# Fitting a helical minibinder to a DUF4468 protein

Let us begin with a methionine. It sits in a helix of our target, a DUF4468 domain-containing protein from Psychrobacter, and side chains from successive turns of a binder helix gather around it.

Here is the target: MRNTFLAVTAASFLAVTGCATMEQVKQPPMTQYQKVIDIPNTSKDEVYEGARQWFAKSFRDSNSVLRYQDKESGSIIGKGNAKMSCSGMACIGTPRNLQFTVKVDAKDNRARITFDDLMIHTPYNYNSGIPIPESTSKLLLDEEKENAKKLLDSTVDRFSNDIKVTSNGNDNW

And here is the starting minibinder, 79 residues long: SDSSEDEIKKKIKKILKKILKILAKILKILHKIHKILNKLSEKYGDTPEILKLEAMNPMATLQTNAQINMTFMQIKALN

Backbone model:
Amino acid sequence: MRNTFLAVTAASFLAVTGCATMEQVKQPPMTQYQKVIDIPNTSKDEVYEGARQWFAKSFRDSNSVLRYQDKESGSIIGKGNAKMSCSGMACIGTPRNLQFTVKVDAKDNRARITFDDLMIHTPYNYNSGIPIPESTSKLLLDEEKENAKKLLDSTVDRFSNDIKVTSNGNDNW
Amino acid sequence: SDSSEDEIKKKIKKILKKILKILAKILKILHKIHKILNKLSEKYGDTPEILKLEAMNPMATLQTNAQINMTFMQIKALN
Repeated sequence: MRNTFLAVTAASFLAVTGCATMEQVKQPPMTQYQKVIDIPNTSKDEVYEGARQWFAKSFRDSNSVLRYQDKESGSIIGKGNAKMSCSGMACIGTPRNLQFTVKVDAKDNRARITFDDLMIHTPYNYNSGIPIPESTSKLLLDEEKENAKKLLDSTVDRFSNDIKVTSNGNDNW
Repeated sequence: SDSSEDEIKKKIKKILKKILKILAKILKILHKIHKILNKLSEKYGDTPEILKLEAMNPMATLQTNAQINMTFMQIKALN
């Protein structure tokens, strides 16, 4: 009983690690995600103001900090930190966040939003009494990249909707 | 259903708790390896060999976390 239980546990660990490793090593880390948003009938200054308001609303309660604002160039840069989704047994008790630098560049009728310096942050934590050390790692695994894309897609959708509402000059209240 | 069955459960719990201690040591080692790989990546860049090792570490960490969680659930099932 004891030896059979230990052998099953060890074999499961080795088999999963070996197969997954072979499949995951082919691609460079994901470091950037970028989208261009069309905003019809909207000047550069209006796009910039909409982006500035989005930063103020979206990053107020997070560990985000504005780093740069330049109305003349139409650029805003901030740093953000957002909780990543995760499912399965490996995720229980091991929360992970996506860290990024976000830049918005405003032009007439469009905005470009760029998430750069992508990293996964694992905060210090305890899982069933076992300490989980703090760490920061690259996005190397396909599941990590997929979860980051889902988070950033959702973020861009909110950005696009918010900036379109703000930029249409909804002063008719 | 009797004292003999309860004694077997206690022995199995003891083994599972030893497995948890081993898995915790493995996590500690994987974290140290992660730090070494970060230093190698800074010094030599992300060569194909370094990227392979950098990908293996989070895979092993995820698997170890999964085994910790399964082992803990097995202990709770014996209570």

The structures we discuss are modelled, and every effect on binding is a computed judgment of the interface, with nothing measured.

Our methionine is the target's Met89, and it meets the binder's second helix. The first helix runs past the target's Ile130, Pro133 and Lys138. Each variant adds mutations to the best binder so far, which we call the incumbent.

## Along the second helix

We start by changing Met59 to Leu and Ile68 to Glu. Met59 lies against the target's Ala20, Thr21, Gln24 and Leu141, while Ile68 rests on its Ile130.

The predicted effect is strongly negative, and we keep the starting design. The variant cannot be placed reliably on the target, so we have no new contacts to read. A carboxylate facing nonpolar Ile130 is a plausible cost, but the shorter leucine may share the blame.

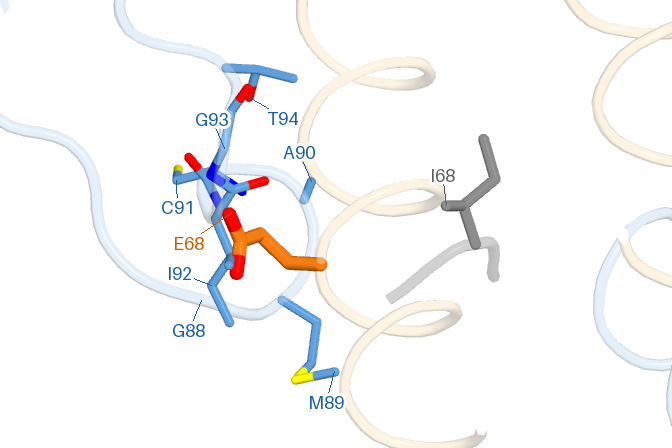
Ile68 to Glu, laid onto the earlier pose, with the old side chain gray, the new one orange and target residues including Met89, Ala90 and Ile92 blue. Throughout, dashed lines are the polar contacts of just the one model drawn; the description keeps to bonds found in a majority of the models.

Next come Lys52 to Gln and Pro58 to Arg. The lysine touches the target's Val25, and the proline its Leu141.

This variant is predicted to bind more tightly and becomes the incumbent. Both contacts survive, and Arg58 adds a salt bridge to the target's Glu144, although it also approaches the like charge of Arg96. The bridge is a tempting explanation, but proline lacks the backbone NH that a helix uses for hydrogen bonding, so simply removing it may help.

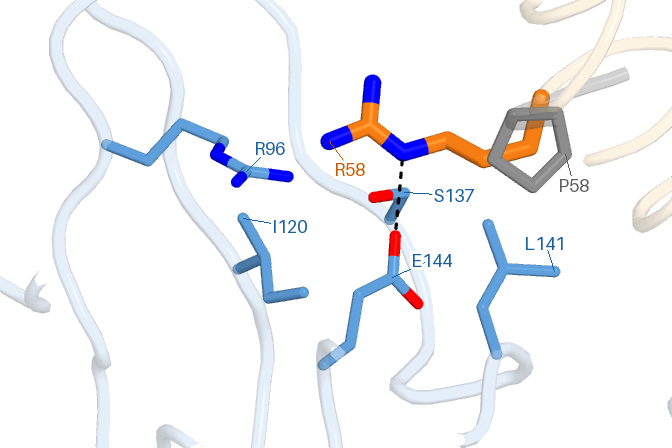
Pro58 to Arg, with the target's Arg96, Leu141 and Glu144.

Now take Asn65 to Ile and Gln74 to Tyr. Asn65 sits against the target's Ala90, and Gln74 has no lasting partner in this incumbent.

Predicted binding is about the same, so neither is kept. Ile65 reaches the target's Thr94 and Ile132 as well as Ala90, and Tyr74 stays free. The binder's Asn69 loses its packing against Met89 and Ile92, so gains and losses may cancel.

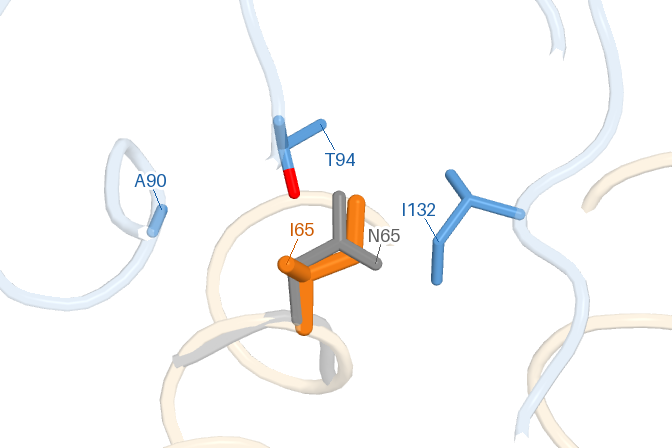
Asn65 to Ile by the target's Ala90, Thr94 and Ile132, with the old binder laid onto the new pose.

Leu51 to Val and Met70 to Leu alter side chains that lean on the target's Pro29 and Met89, respectively. The pair is computed to be neutral, and the incumbent stays. Each new residue keeps the old partner, suggesting that these nonpolar contacts tolerate some change of shape.

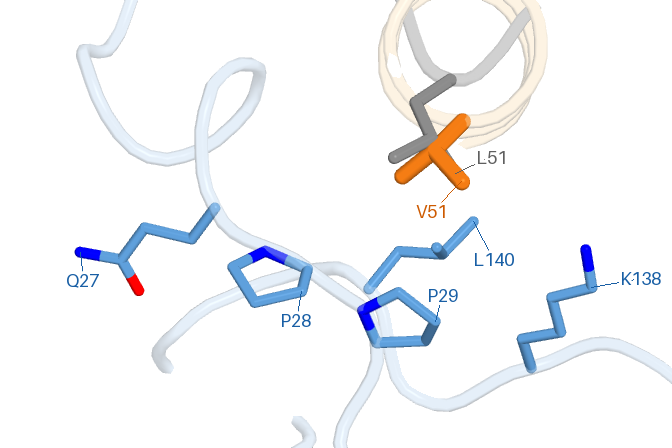
Leu51 to Val, with the target's Pro29, Lys138 and Leu140.

## The first helix and the target's Pro133

On the first helix we try Leu27 to Tyr and His31 to Phe. The leucine only grazes the target's Pro131 and Ile132, while the histidine lies on its Pro133.

Predicted binding hardly moves, and we keep neither. Tyr27 settles against Ile132 and Phe31 against Pro133. Flat rings often pack well with proline, so one ring may simply stand in for another.

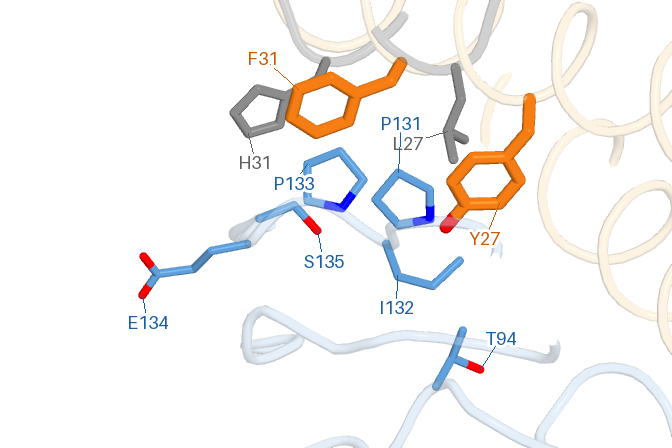
His31 to Phe and Leu27 to Tyr, with the target's Pro131, Ile132 and Pro133.

## From the target's Val25 to Ala90 and Leu141

Back on the second helix, we change Gln52 to Ile and Met56 to Leu. Gln52 contacts the target's Val25, and Met56 just brushes its Thr21. The predicted effect is negligible, so the incumbent holds. Ile52 stays on Val25 and Leu56 meets Thr21 more fully, but this patch seems to offer little reward for nonpolar packing.

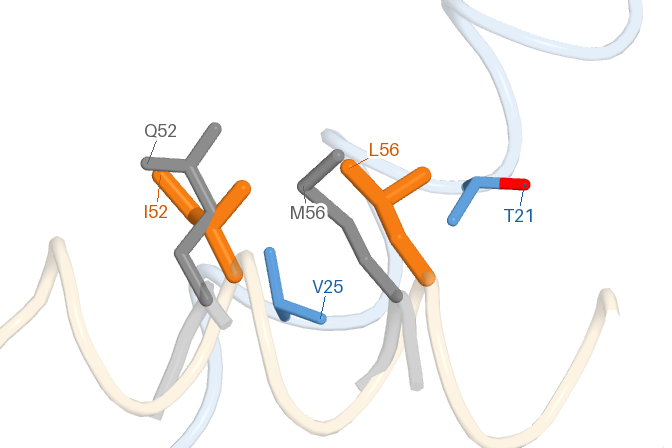
Met56 to Leu and Gln52 to Ile, with the target's Thr21 and Val25.

Consider Leu62 to Gly with Asn65 to Leu, where both original residues touch the target's Ala90.

The variant is predicted to bind about as well and is set aside. Gly62 all but loses Ala90, while Leu65 retains it. Perhaps the side chain at 62 contributes little, or perhaps the new leucine compensates.

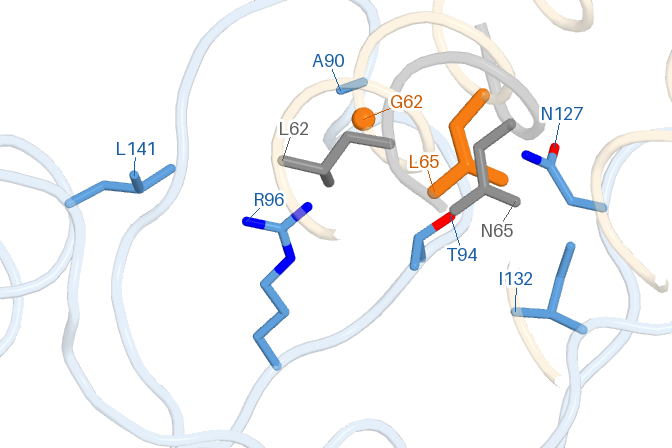
Asn65 to Leu and Leu62 to Gly, with the target's Ala90, Thr94 and Ile132.

We then return Gln52 to Lys and change Phe72 to Tyr. Their present partners are the target's Val25 and Ser128. Predicted binding is unchanged, as is the incumbent. Both contacts persist, so neither the restored charge nor the added hydroxyl appears to matter much.

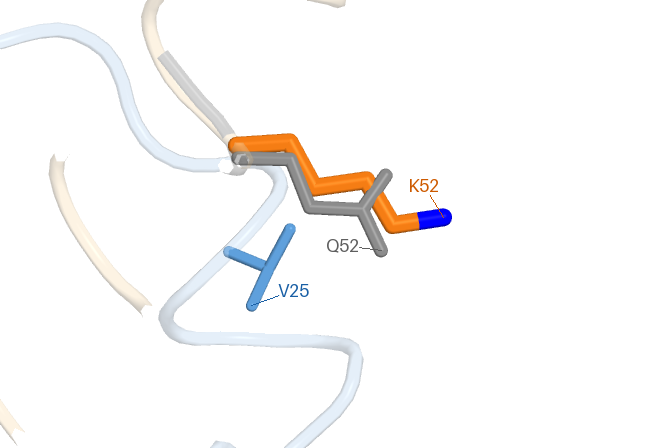
Gln52 to Lys beside the target's Val25, with the old binder laid onto the new pose.

What about Arg58 to Ser, together with Gln74 to His? The arginine lies on the target's Leu141 and pairs with its Glu144, close to Arg96. The glutamine has no regular partner.

The computed effect is neutral, and Arg58 stays. Ser58 scarcely reaches Leu141 or Glu144, and His74 finds nothing to hold. The salt bridge therefore looks dispensable, perhaps because repulsion from Arg96 offsets it. Losing proline is an explanation for the earlier gain that fits both arginine and serine.

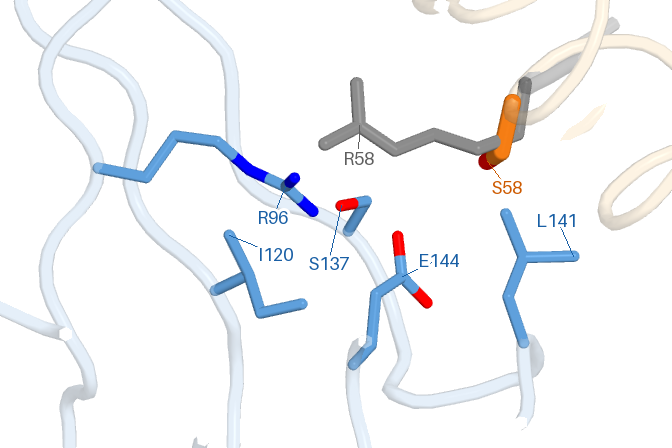
Arg58 to Ser, with the target's Arg96, Leu141 and Glu144.

## Around the target's Ile130 and Met89

Ala24 to Met and Ile68 to Val involve one residue from each binder helix, both resting on the target's Ile130.

Predicted binding is weaker, and the variant is dropped. Met24 still touches Ile130, but Val68 no longer does so consistently. A long methionine in an alanine's place may crowd this spot and keep the shorter valine out of reach, though this pair alone cannot separate the two.

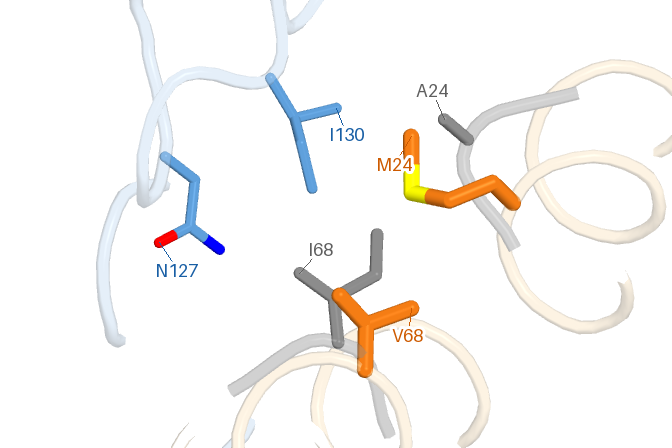
Ala24 to Met and Ile68 to Val, with the target's Asn127 and Ile130.

Gln52 to Lys appears again, now with Met73 to Phe. The glutamine touches the target's Val25, and the methionine its Met89. We see no real change in predicted binding and carry neither forward. Lys52 keeps Val25, and Phe73 spans the target's Met89 and Ile92, so there seems to be room for a ring but no need for one.

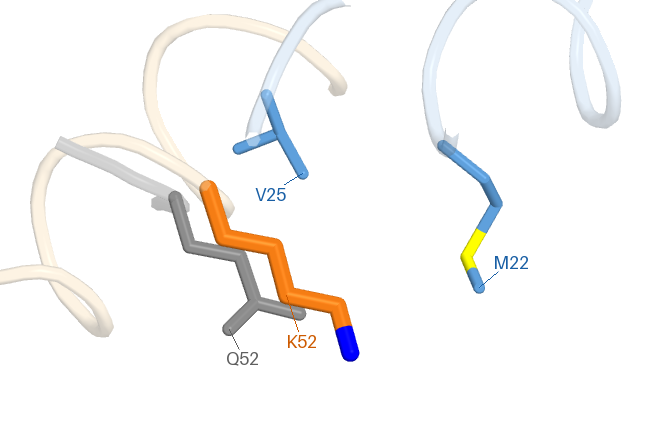
Gln52 to Lys, with the target's Met22 and Val25.

Now we pair Ile68 to Val with Ala77 to Ser. Ile68, remember, lies on the target's Ile130, and Ala77 makes no stable contact.

This combination is computed to be neutral, leaving the incumbent in place. Ser77 remains unengaged, and here Val68 does reach Ile130. Since valine is tolerated while position 24 is alanine, suspicion for the earlier loss falls on Met24, alone or in combination with Val68.

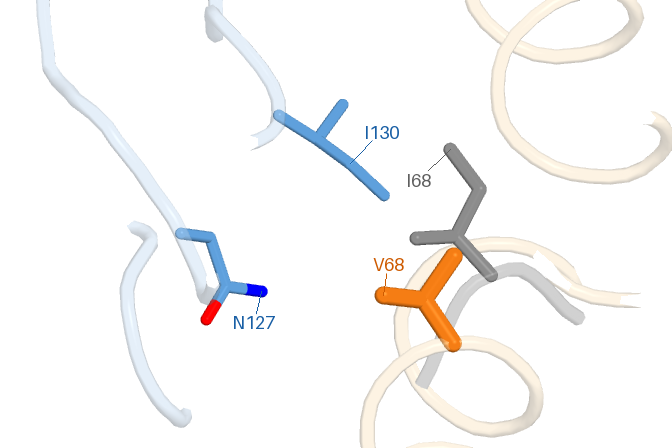
Ile68 to Val, with the target's Asn127 and Ile130.

Leu27 to Phe and Leu78 to Tyr introduce two rings. Leu27 skims the target's Pro131 and Ile132, while Leu78 has no settled contact. Predicted binding stays level, and both leucines remain. Phe27 lies against the target's Ile132 and Pro133, and Tyr78 gains no partner. As with tyrosine, fuller contact from position 27 apparently adds little.

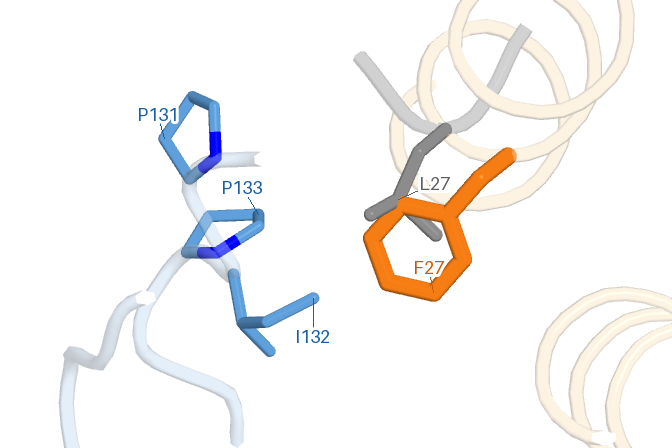
Leu27 to Phe, with the target's Pro131, Ile132 and Pro133.

Next we combine Met70 to Leu with Gln74 to Leu. Of the two, only Met70 reliably touches the target, at Met89. The variant is predicted to bind much like the incumbent and does not replace it. Leu70 makes only glancing contact with Met89 and Leu74 stays free, which suggests that position 70 bears little load.

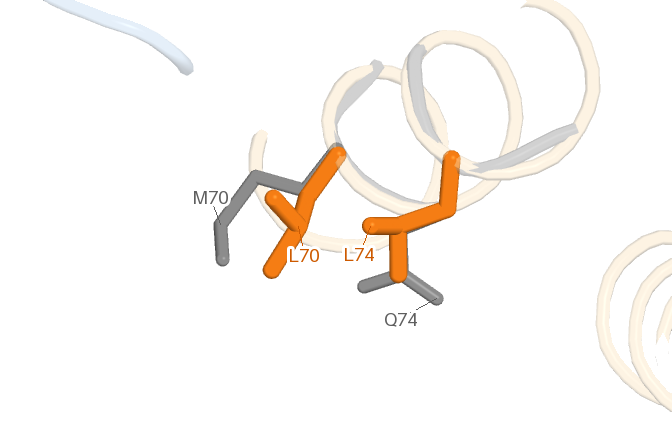
Met70 to Leu and Gln74 to Leu, with the old binder laid onto the new pose and no target residue near enough to draw.

## Around the target's Ala90 and Asn127

Here we change Leu62 to Glu and Gln63 to Ala. The leucine contacts the target's Ala90, and the glutamine hydrogen-bonds to its Thr17.

The predicted effect is neither positive nor negative, so we move on without them. Glu62 keeps Ala90 and forms a salt bridge with the target's Arg96, while Ala63 gives up Thr17. We may be trading one polar interaction for another.

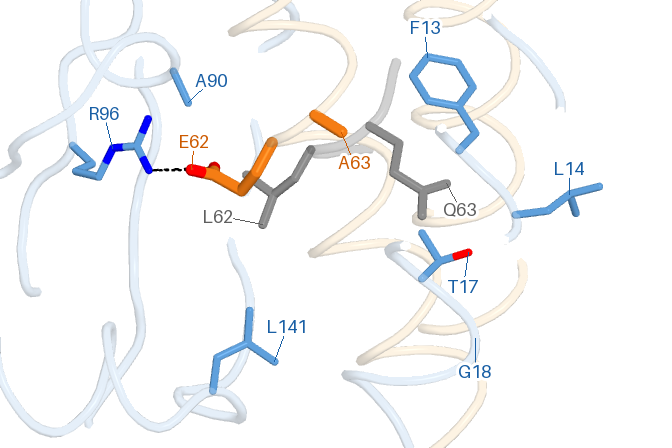
Leu62 to Glu and Gln63 to Ala, with the target's Thr17, Ala90 and Arg96.

Take Gln67 to Trp with Asn69 to Thr. Gln67 has no consistent partner. Asn69 nestles against the target's Met89 and Ile92, hydrogen-bonding to their backbone and to its Asn127.

Predicted binding is comparable, and the incumbent stands. Trp67 finds the target's Phe13. Thr69 keeps the packing and the Asn127 bond but loses the backbone bonds, so either those are expendable or new contacts make up for them.

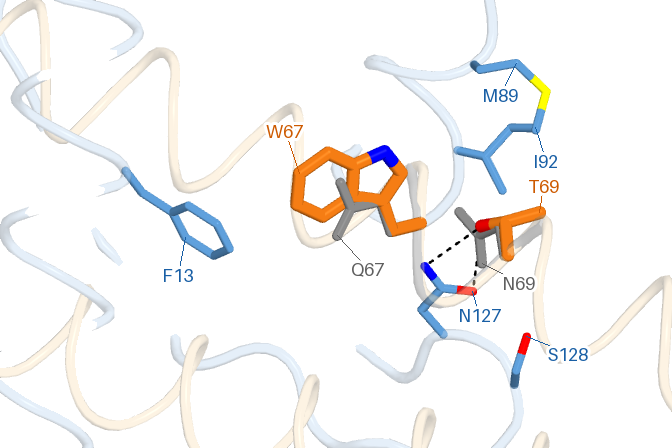
Asn69 to Thr and Gln67 to Trp near the target's Phe13, Met89, Ile92 and Asn127, with the old binder laid onto the new pose.

Now we change Asn38 to Asp in the first helix and Asn65 to Phe in the second. Asn38 lightly touches the target's Thr136, and Asn65 sits on its Ala90.

The pair is computed to be favorable and gives us a new incumbent. Asp38 still only brushes Thr136, whereas Phe65 covers the target's Ala90, Thr94 and Ile132. Isoleucine reaches those same residues without a gain, and leucine brings none either, so the broad aromatic ring may fill this patch better. We cannot exclude a contribution from Asp38, because neither mutation is tried alone.

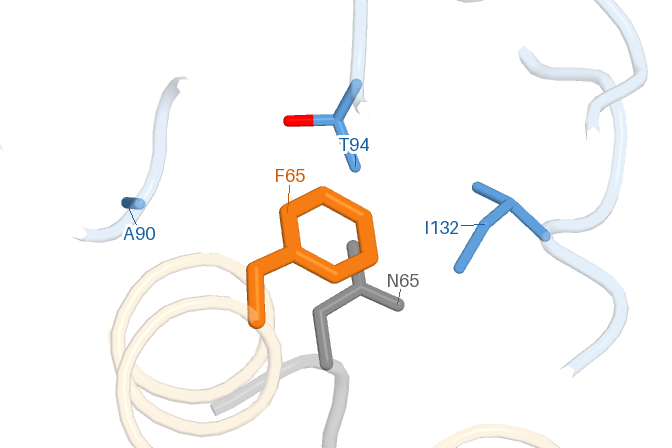
Asn65 to Phe, with the target's Ala90, Thr94 and Ile132.

## Beside the target's Lys138

We turn to Glu54 to Gln and Met70 to Ala. The glutamate forms a salt bridge with the target's Lys138, and the methionine lies against its Met89.

Predicted binding barely shifts, and the incumbent is retained. Gln54 stays against Lys138 and hydrogen-bonds to it, which may substitute adequately for the charge pair. Ala70 hardly reaches Met89, again suggesting a minor role for that position.

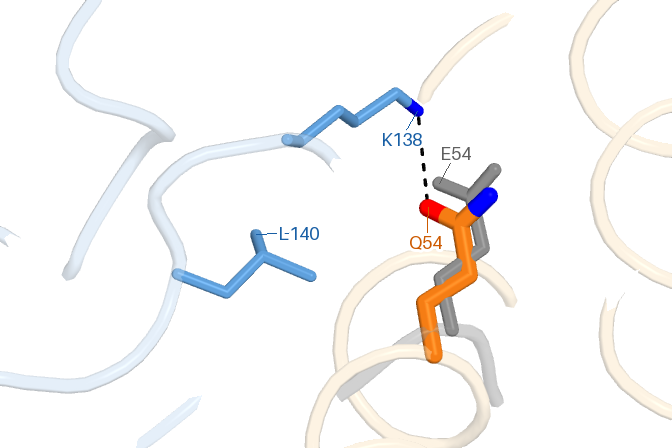
Glu54 to Gln, with the target's Lys138 and Leu140.

## The whole interface

The best design carries Asn38 to Asp, Lys52 to Gln, Pro58 to Arg and Asn65 to Phe. It is predicted to bind far more tightly than the starting design, and its interface is modelled with confidence.

Here is its sequence: SDSSEDEIKKKIKKILKKILKILAKILKILHKIHKILDKLSEKYGDTPEILQLEAMNRMATLQTFAQINMTFMQIKALN

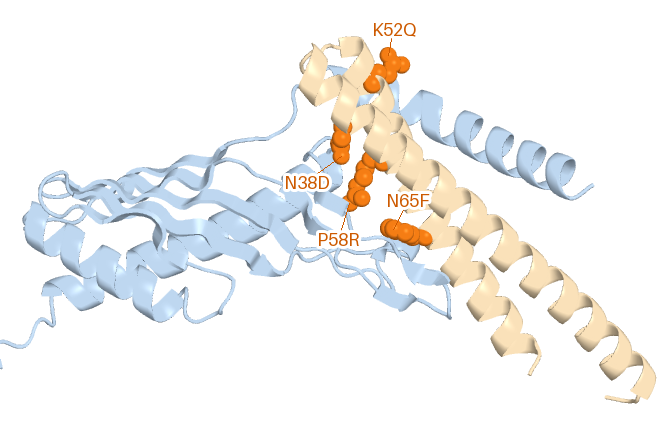
The whole complex, with the target pale blue, the binder pale orange and the side chains that differ from the start as orange spheres.

So what does this target want from a binder? The predictions favor an aromatic ring at binder position 65, over the target's Ala90, Thr94 and Ile132, and a replacement for proline at 58, where arginine and serine fare alike. Against the target's Ile130, they favor a small residue at 24 and a branched nonpolar one at 68. All of these are inferences from paired mutations.

Polar groups complete the modelled interface. Binder position 69 offers a hydrogen-bonding side chain to the target's Asn127, while the binder's Ser41, Asp46 and Glu54 surround Lys138. Our opening methionine, Met89, accepts varied nonpolar neighbors at 70 and 73, and binder positions 27, 52 and 74 seem similarly permissive.

The predictions caution against proline at 58, bulk at 24 and charge at 68, at least when the binder's Met59 changes with it. They also give us no reason to prize an extra contact or salt bridge for its own sake, since many come and go here with no change in predicted binding.